Mutating a minibinder against a DUF6817 domain-containing protein

The starting design is a helical minibinder of 63 residues that rests its first and fourth helices against a DUF6817 domain-containing protein from Pseudomonadota. All structures and outcomes here are computed predictions, untested by experiment.

Target sequence: MNAAHAALLQKLDAHVTSHSRRALLDHLQGTHDLLVEWGNEPDICVAGLFHSIYGTYAFDKRSADMSMRDEIRDVIGAEAERLVDLFCVTDRRCFYEHLGESRFSLRDIVHDRDLDLDRNTLAALIEIEVANILDQIPHRSQKKAQRAAECYADAFTRSRDYISPAAAGAAERCFNAVLTEWGRFNGDRSI

Starting binder sequence: MKYAAIFMGKVLNGDPSYIDYAYDLFEEKGEKEALKELKKAKTNEEFEDIAYELFKEYDEENA

Modelled complex:
């Protein structure tokens, strides 16, 4: 994390904001680190570092609001900030519901509209979503990890033509390990 | 797994509104038995367990 990014996140109170019994900063850093490991372009990795600052459908705690947009763009760049804005306002579940169709869009739940995004933008948002979920799995109970696998494993596998091969492989390894450990540990339960 | 995945996303990310989300959704959908089941929870962990299963059942029946 460069010094300007660290200073901005500290200004936004990410180091003291709670997120799943972790500091929000730890999750943002973990998401960024996965995206770097997977070989993503810098703007995508930085978007991962800031991915929830305006709030999301699944984390309605806003570290910043749109009045700070210009300041944030000056620090992280316009493209990274564009991706952060889109990540915060969209429900990415729409993408998974439309896999196999000739066209699809994402729902902007803040402005109550459908967004037709180009393929590269869609791919970046889903890659960040994969990193967002995978960063959290090691920090959750076996029960919650299993539920995450039940909810996301198939969706991420079906997304493999849109996300990086490294992201798809990481998701598969993560959820296979979760499901294998649950079955081994709880023998007579269905998986 | 539409609503179960939304609920689980809120739980994983620590969204404090996950309890209200579950009640509001099942009220909106008129799911009276689901609302009765949710009220049986005595802890947040019990609530998560009950709600997750109710969302899975709802998704299977309605999606």
């Amino acid at each position: 994390m460069n010094a300007a990014h660290a200073a901005l996140l500290q200004k936004l109170d990410a180091h003291v904001t709670s997120h799943s019994r972790r500091a929000l900063l730890d999750h943002l850093q973990g998401t960024h680190d996965l995206l770097v490991e997977w070989g993503n372009e810098p703007d995508i990795c930085v978007a991962g570092l800031f991915h929830s600052i305006y709030g999301t459908y699944a984390f309605d705690k806003r570290s910043a609001d749109m009045s700070m947009r210009d300041e944030i763009r000056d620090v992280i760049g316009a493209e990274a900030e564009r991706l952060v804005d889109l990540f915060c306002v969209t429900d990415r579940r729409c993408f998974y519901e439309h896999l196999g169709e000739s066209r699809f869009s994402l729902r902007d739940i803040v402005h109550d509209r459908d967004l037709d995004l180009d393929r590269n933008t869609l791919a970046a948002l889903i890659e960040i979503e994969v990193a967002n979920i995978l960063d959290q799995i090691p920090h959750r109970s076996q029960k919650k990890a299993q539920r995450a696998a039940e909810c996301y494993a198939d969706a991420f596998t079906r997304s493999r033509d849109y996300i990086s091969p490294a992201a798809a492989g990481a998701a598969e390894r993560c959820f296979n390990a979760v499901l294998t450990e649950w079955g081994r540990f709880n023998g007579d339960r269905s998986i | 797994m539409k609503y179960a995945a939304i609920f689980m996303g809120k739980v994983l990310n620590g969204d404090p509104s996950y309890i209200d989300y579950a009640y509001d959704l099942f009220e909106e959908k008129g799911e009276k038995e689901a609302l009765k089941e949710l009220k049986k929870a005595k802890t947040n962990e019990e609530f998560e367990d009950i709600a997750y299963e109710l969302f899975k059942e709802y998704d299977e029946e309605n999606a």

On binder helix 1, I6, M8 and L12 supply nonpolar contacts, while N13 hydrogen bonds to the target. On helix 4, E45, E48 and D49 face a basic patch formed by target K143, K144 and R147. Every mutation is made on the binder, in the best design so far, called the current lead.

Round 1 makes E57K, at a helix 4 position with no lasting target contact. The predicted verdict is inconsequential. The lysine finds no stable partner either, and although binder M1 now touches target E150, the mutation is not kept.

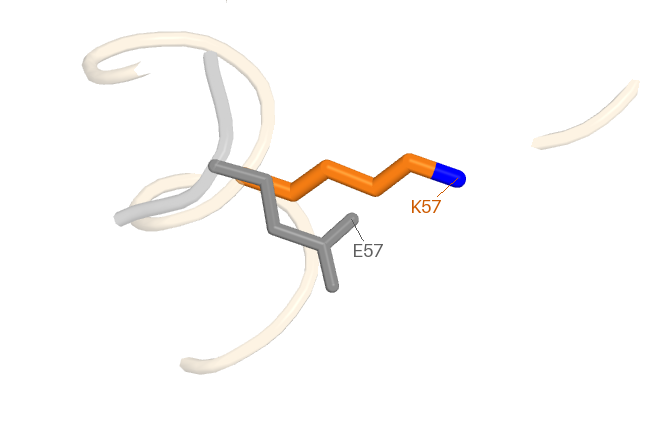
E57K, with the old side chain gray and the new one orange; target residues, otherwise blue, are too distant to be drawn. Throughout, dashed lines are the polar contacts of just the one model drawn; only those that persist from model to model count as bonds in the text.

Round 2 combines I6M, M8N and N13D on helix 1. I6 lies against target R93, M8 against target K144, R147 and C151, and N13 hydrogen bonds to target H19 and Q136. Together they are predicted to be highly detrimental to binding. The variant cannot be placed reliably, and no single mutation can be blamed.

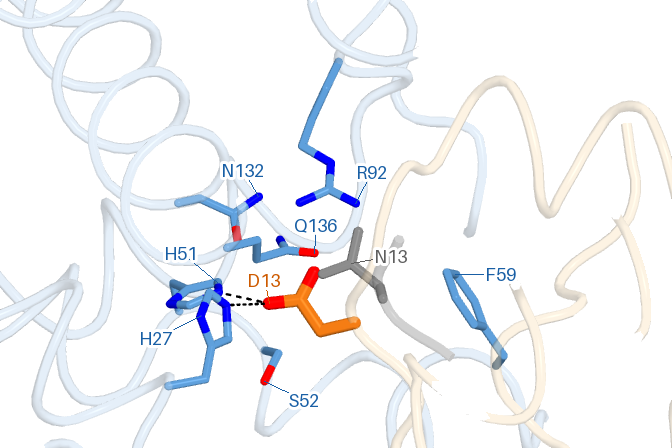
N13D, with target H27, H51, R92, N132 and Q136.

Round 3 makes K2L, L12P and K56H. The lysines form salt bridges with target E97 and E150, respectively, and the L12 backbone hydrogen bonds to target S20 and R140. Predicted binding is sharply down against the current lead, with no dependable pose. Lost charge pairs and a proline distorting helix 1 could both contribute.

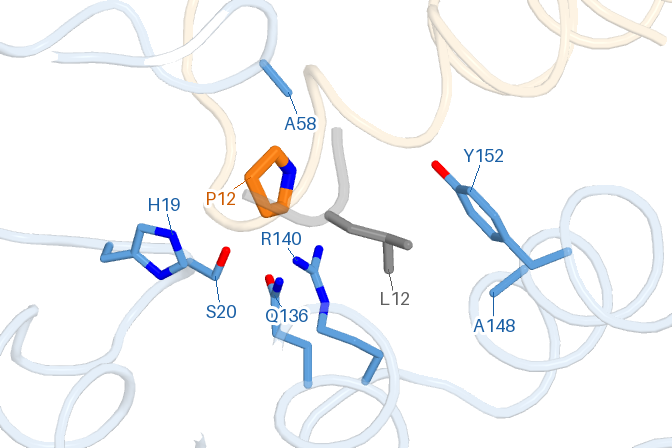
L12P laid onto the earlier pose, near target H19, S20, Q136 and R140.

Round 4 brings K10L, E48L and D49P. K10 hydrogen bonds to the backbone of target Y57 and touches target A58, while the two acids pair with the basic patch. Against the current lead, the variant ranks far lower for computed binding. Its placement is uncertain; removing two acids and putting proline into helix 4 are plausible causes.

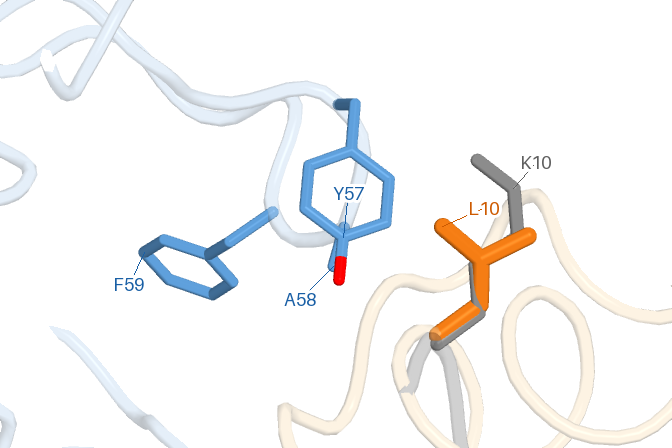
K10L laid onto the earlier pose, beside target Y57, A58 and F59.

Round 5 makes Y52F on helix 4, where the tyrosine lies against target R147 and C151 and hydrogen bonds to target E150 and the R147 backbone. Modelled binding holds steady, so the starting design remains the current lead. Phenylalanine keeps the packing without the hydrogen bonds, suggesting that the hydroxyl adds little.

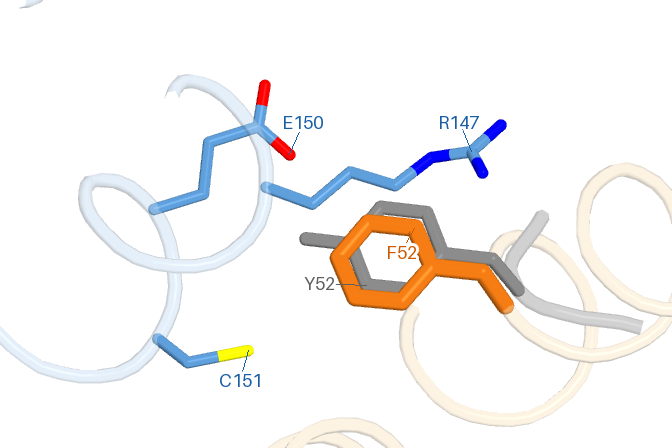
Y52F, with target R147, E150 and C151.

Round 6 tries N13D alone, replacing the amide that bonds to target H19 and Q136. It yields a binder predicted to be tighter, which becomes the current lead. The pose shifts and D13 forms a salt bridge with target R92. That pairing apparently outweighs the links lost from binder K2, K10 and L12 to target E97, Y57 and S20, respectively.

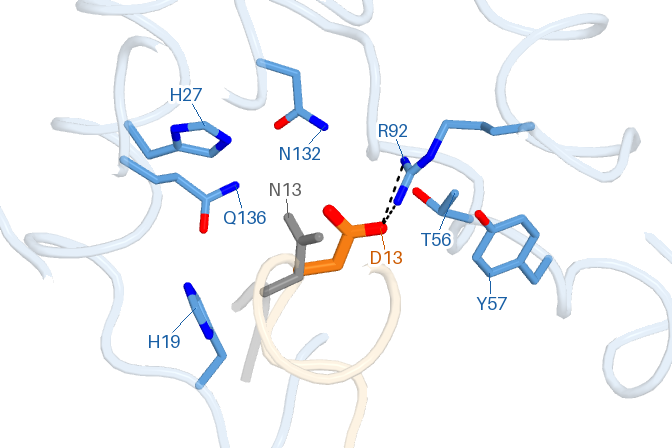
N13D, with target H19, R92, N132 and Q136.

Round 7 makes L25F on helix 2, where the leucine has no regular contact with the target. The computed verdict is no real change. Phenylalanine also stays out of the interface, which probably explains the result, and L25 is retained.

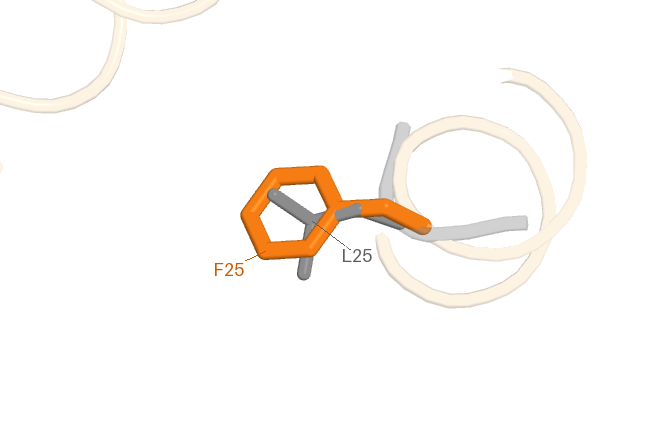
L25F, with no target residue near enough to draw.

Round 8 combines I6V, D13K and Y52I. I6 touches target R93, D13 pairs with target R92, and Y52 meets target R147, E150 and C151. The set is predicted to be very harmful to binding, and no trustworthy pose emerges. Lysine may be repelled by target R92, but the smaller side chains at binder positions 6 and 52 could also cost packing.

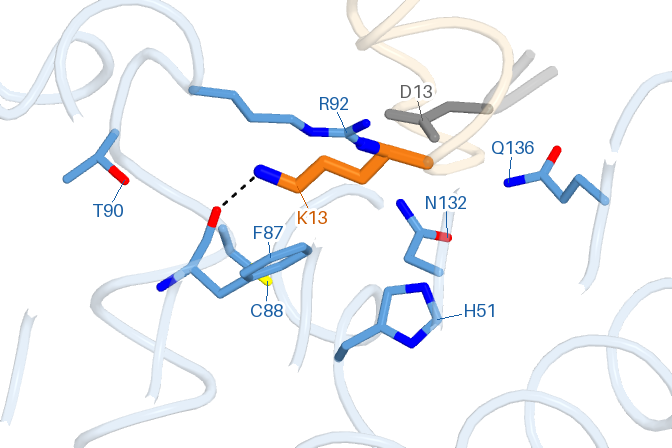
D13K, with target H51, R92, N132 and Q136.

Round 9 makes M8S, L12I and D49E. M8 rests on target K144, R147 and C151, L12 meets target Q136 and R140, and D49 pairs with target K143 and R147. Expected binding falls far below that of the current lead. The new contacts cannot be read reliably. Serine gives up much nonpolar surface, though the two conservative changes may matter too.

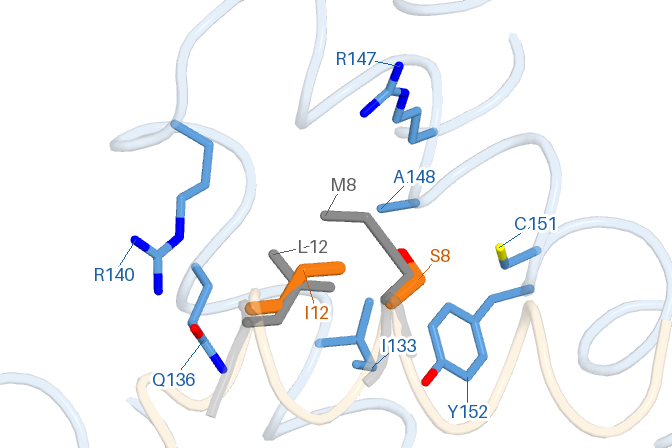
L12I and M8S, with target I133, R140, R147, C151 and Y152.

Round 10 brings K10L, D13N and E57K. In the current lead, neither K10 nor E57 holds a target contact, and D13 pairs with target R92. The variant ranks far higher for predicted binding, and all three mutations are carried forward. L10 settles against target R93, the restored N13 hydrogen bonds to target R92, E129 and N132, and K57 stays unengaged. Binder K2 regains its salt bridge with target E97, while M8 leaves target K144 and L12 loses its backbone bond to target R140.

This design differs from the start only by K10L and E57K. Since E57K alone is neutral in round 1, leucine is the likeliest source of the gain. It may cover the aliphatic stem of target R93 and favor a pose in which N13 finds better partners.

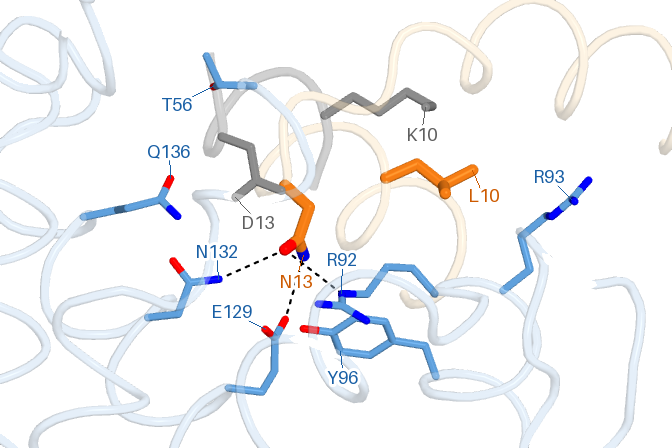
D13N and K10L, with target R92, R93, E129 and N132.

Round 11 makes A4E, E48I and Y52M. A4 grazes target C151, E48 pairs with target K144, and Y52 contacts target R147, E150 and C151. Computed binding deteriorates severely, leaving no well-defined pose. A new charge at the interface edge, a lost salt bridge and a missing aromatic ring are all possible reasons.

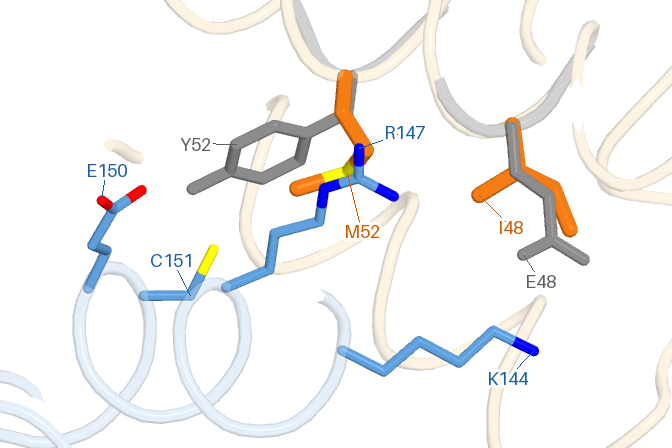
Y52M and E48I laid onto the earlier pose, with target K144, R147, E150 and C151.

Round 12 makes A5I on helix 1, where alanine nestles against target C151 and Y152 and bonds to the latter through its backbone. The result is a binder predicted to be looser. Isoleucine keeps these contacts and adds target Y96, but binder N13 loses its hydrogen bond to target R92. The extra bulk may nudge the helix out of its best position.

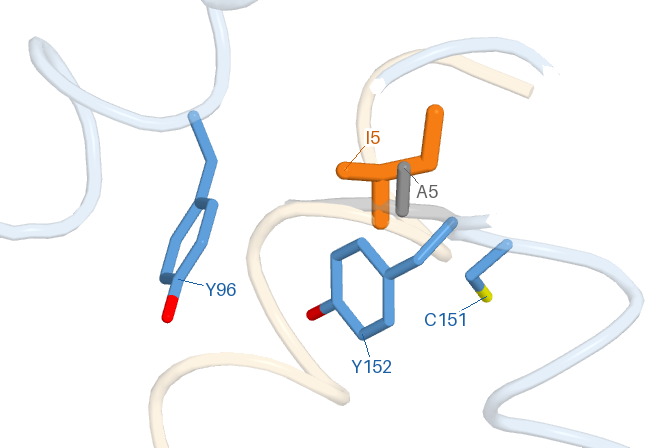
A5I, with target Y96, C151 and Y152.

Round 13 makes N13S, shortening the side chain that bonds to target R92, E129 and N132. The predicted verdict is detrimental. Serine only brushes target T56, and binder A5 loses its packing against target Y152. Although polar, serine seems too short to span the asparagine's partners.

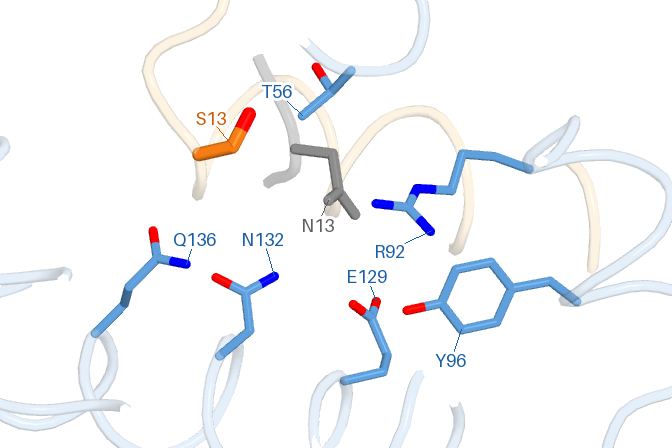
N13S, with target T56, R92, E129 and N132.

Round 14 makes N13L, at the same junction of target R92, E129 and N132. It is predicted to be strongly detrimental to binding. Leucine leans on target Q136 and the pose shifts, breaking contacts from binder I6, L10 and L12 to target E97, R93 and Q136, respectively. Leucine is roughly the shape of asparagine, so the likely problem is that its side chain cannot hydrogen bond in this polar site.

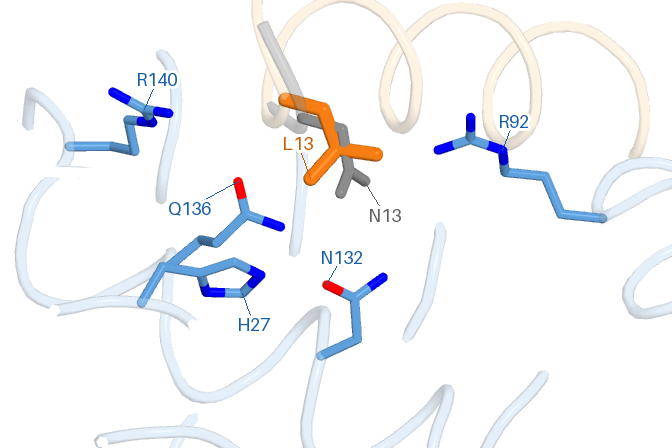
N13L, with the old binder laid onto the new pose near target R92, N132 and Q136.

Round 15 combines L12I, E48Q and D49P. L12 lies against target I133 and R140, its backbone bonded to target Q136, and the acids pair with the basic patch. Modelled binding is steeply down against the current lead, and the pose is unresolved. Lost charge, a helix-breaking proline and altered branching at position 12 may each play a part.

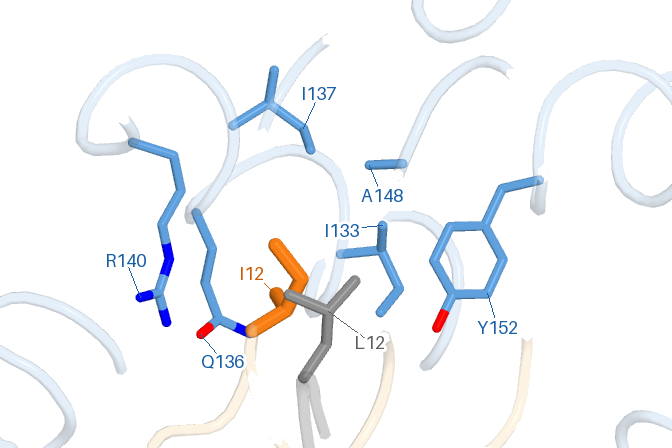
L12I, with target I133, Q136, R140 and Y152.

The best design overall comes from round 10 and carries K10L and E57K relative to the start. It is predicted to bind far better than the starting design, through a confidently modelled interface.

Final binder sequence: MKYAAIFMGLVLNGDPSYIDYAYDLFEEKGEKEALKELKKAKTNEEFEDIAYELFKKYDEENA

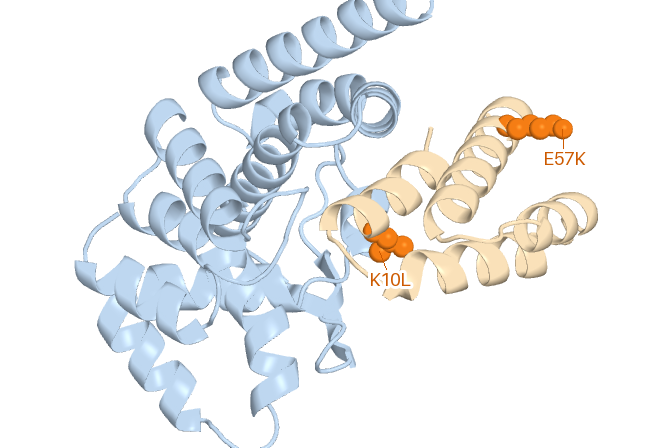
The whole final complex, with the target pale blue, the binder pale orange and the side chains that differ from the start as orange spheres.

The predictions favor a binder whose helix 1 offers a nonpolar face: I6 and L10 against target R93, M8 against target R147, C151 and Y152, and L12 against target I133 and R140. Binder K2 flanks this face by pairing with target E97, and position 5 does better with small alanine than with isoleucine. Position 13 calls for a polar group that reaches target R92. Aspartate improves on asparagine alongside K10 but is untried with L10, where asparagine beats serine and, by a wide margin, leucine.

On helix 4, the predictions favor keeping acids at 45, 48 and 49 opposite target K143, K144 and R147, an aromatic ring at 52, and K56 beside target E150. These preferences, like those at 2, 6, 8 and 12, rest mainly on contacts and combined mutations, so they are less certain. The changes tried at 25 and 57, outside the interface, make little predicted difference. The models argue against bulk at 5 and a short or nonpolar side chain at 13 and, more tentatively, against proline in either contact helix or removal of the acids facing the basic patch.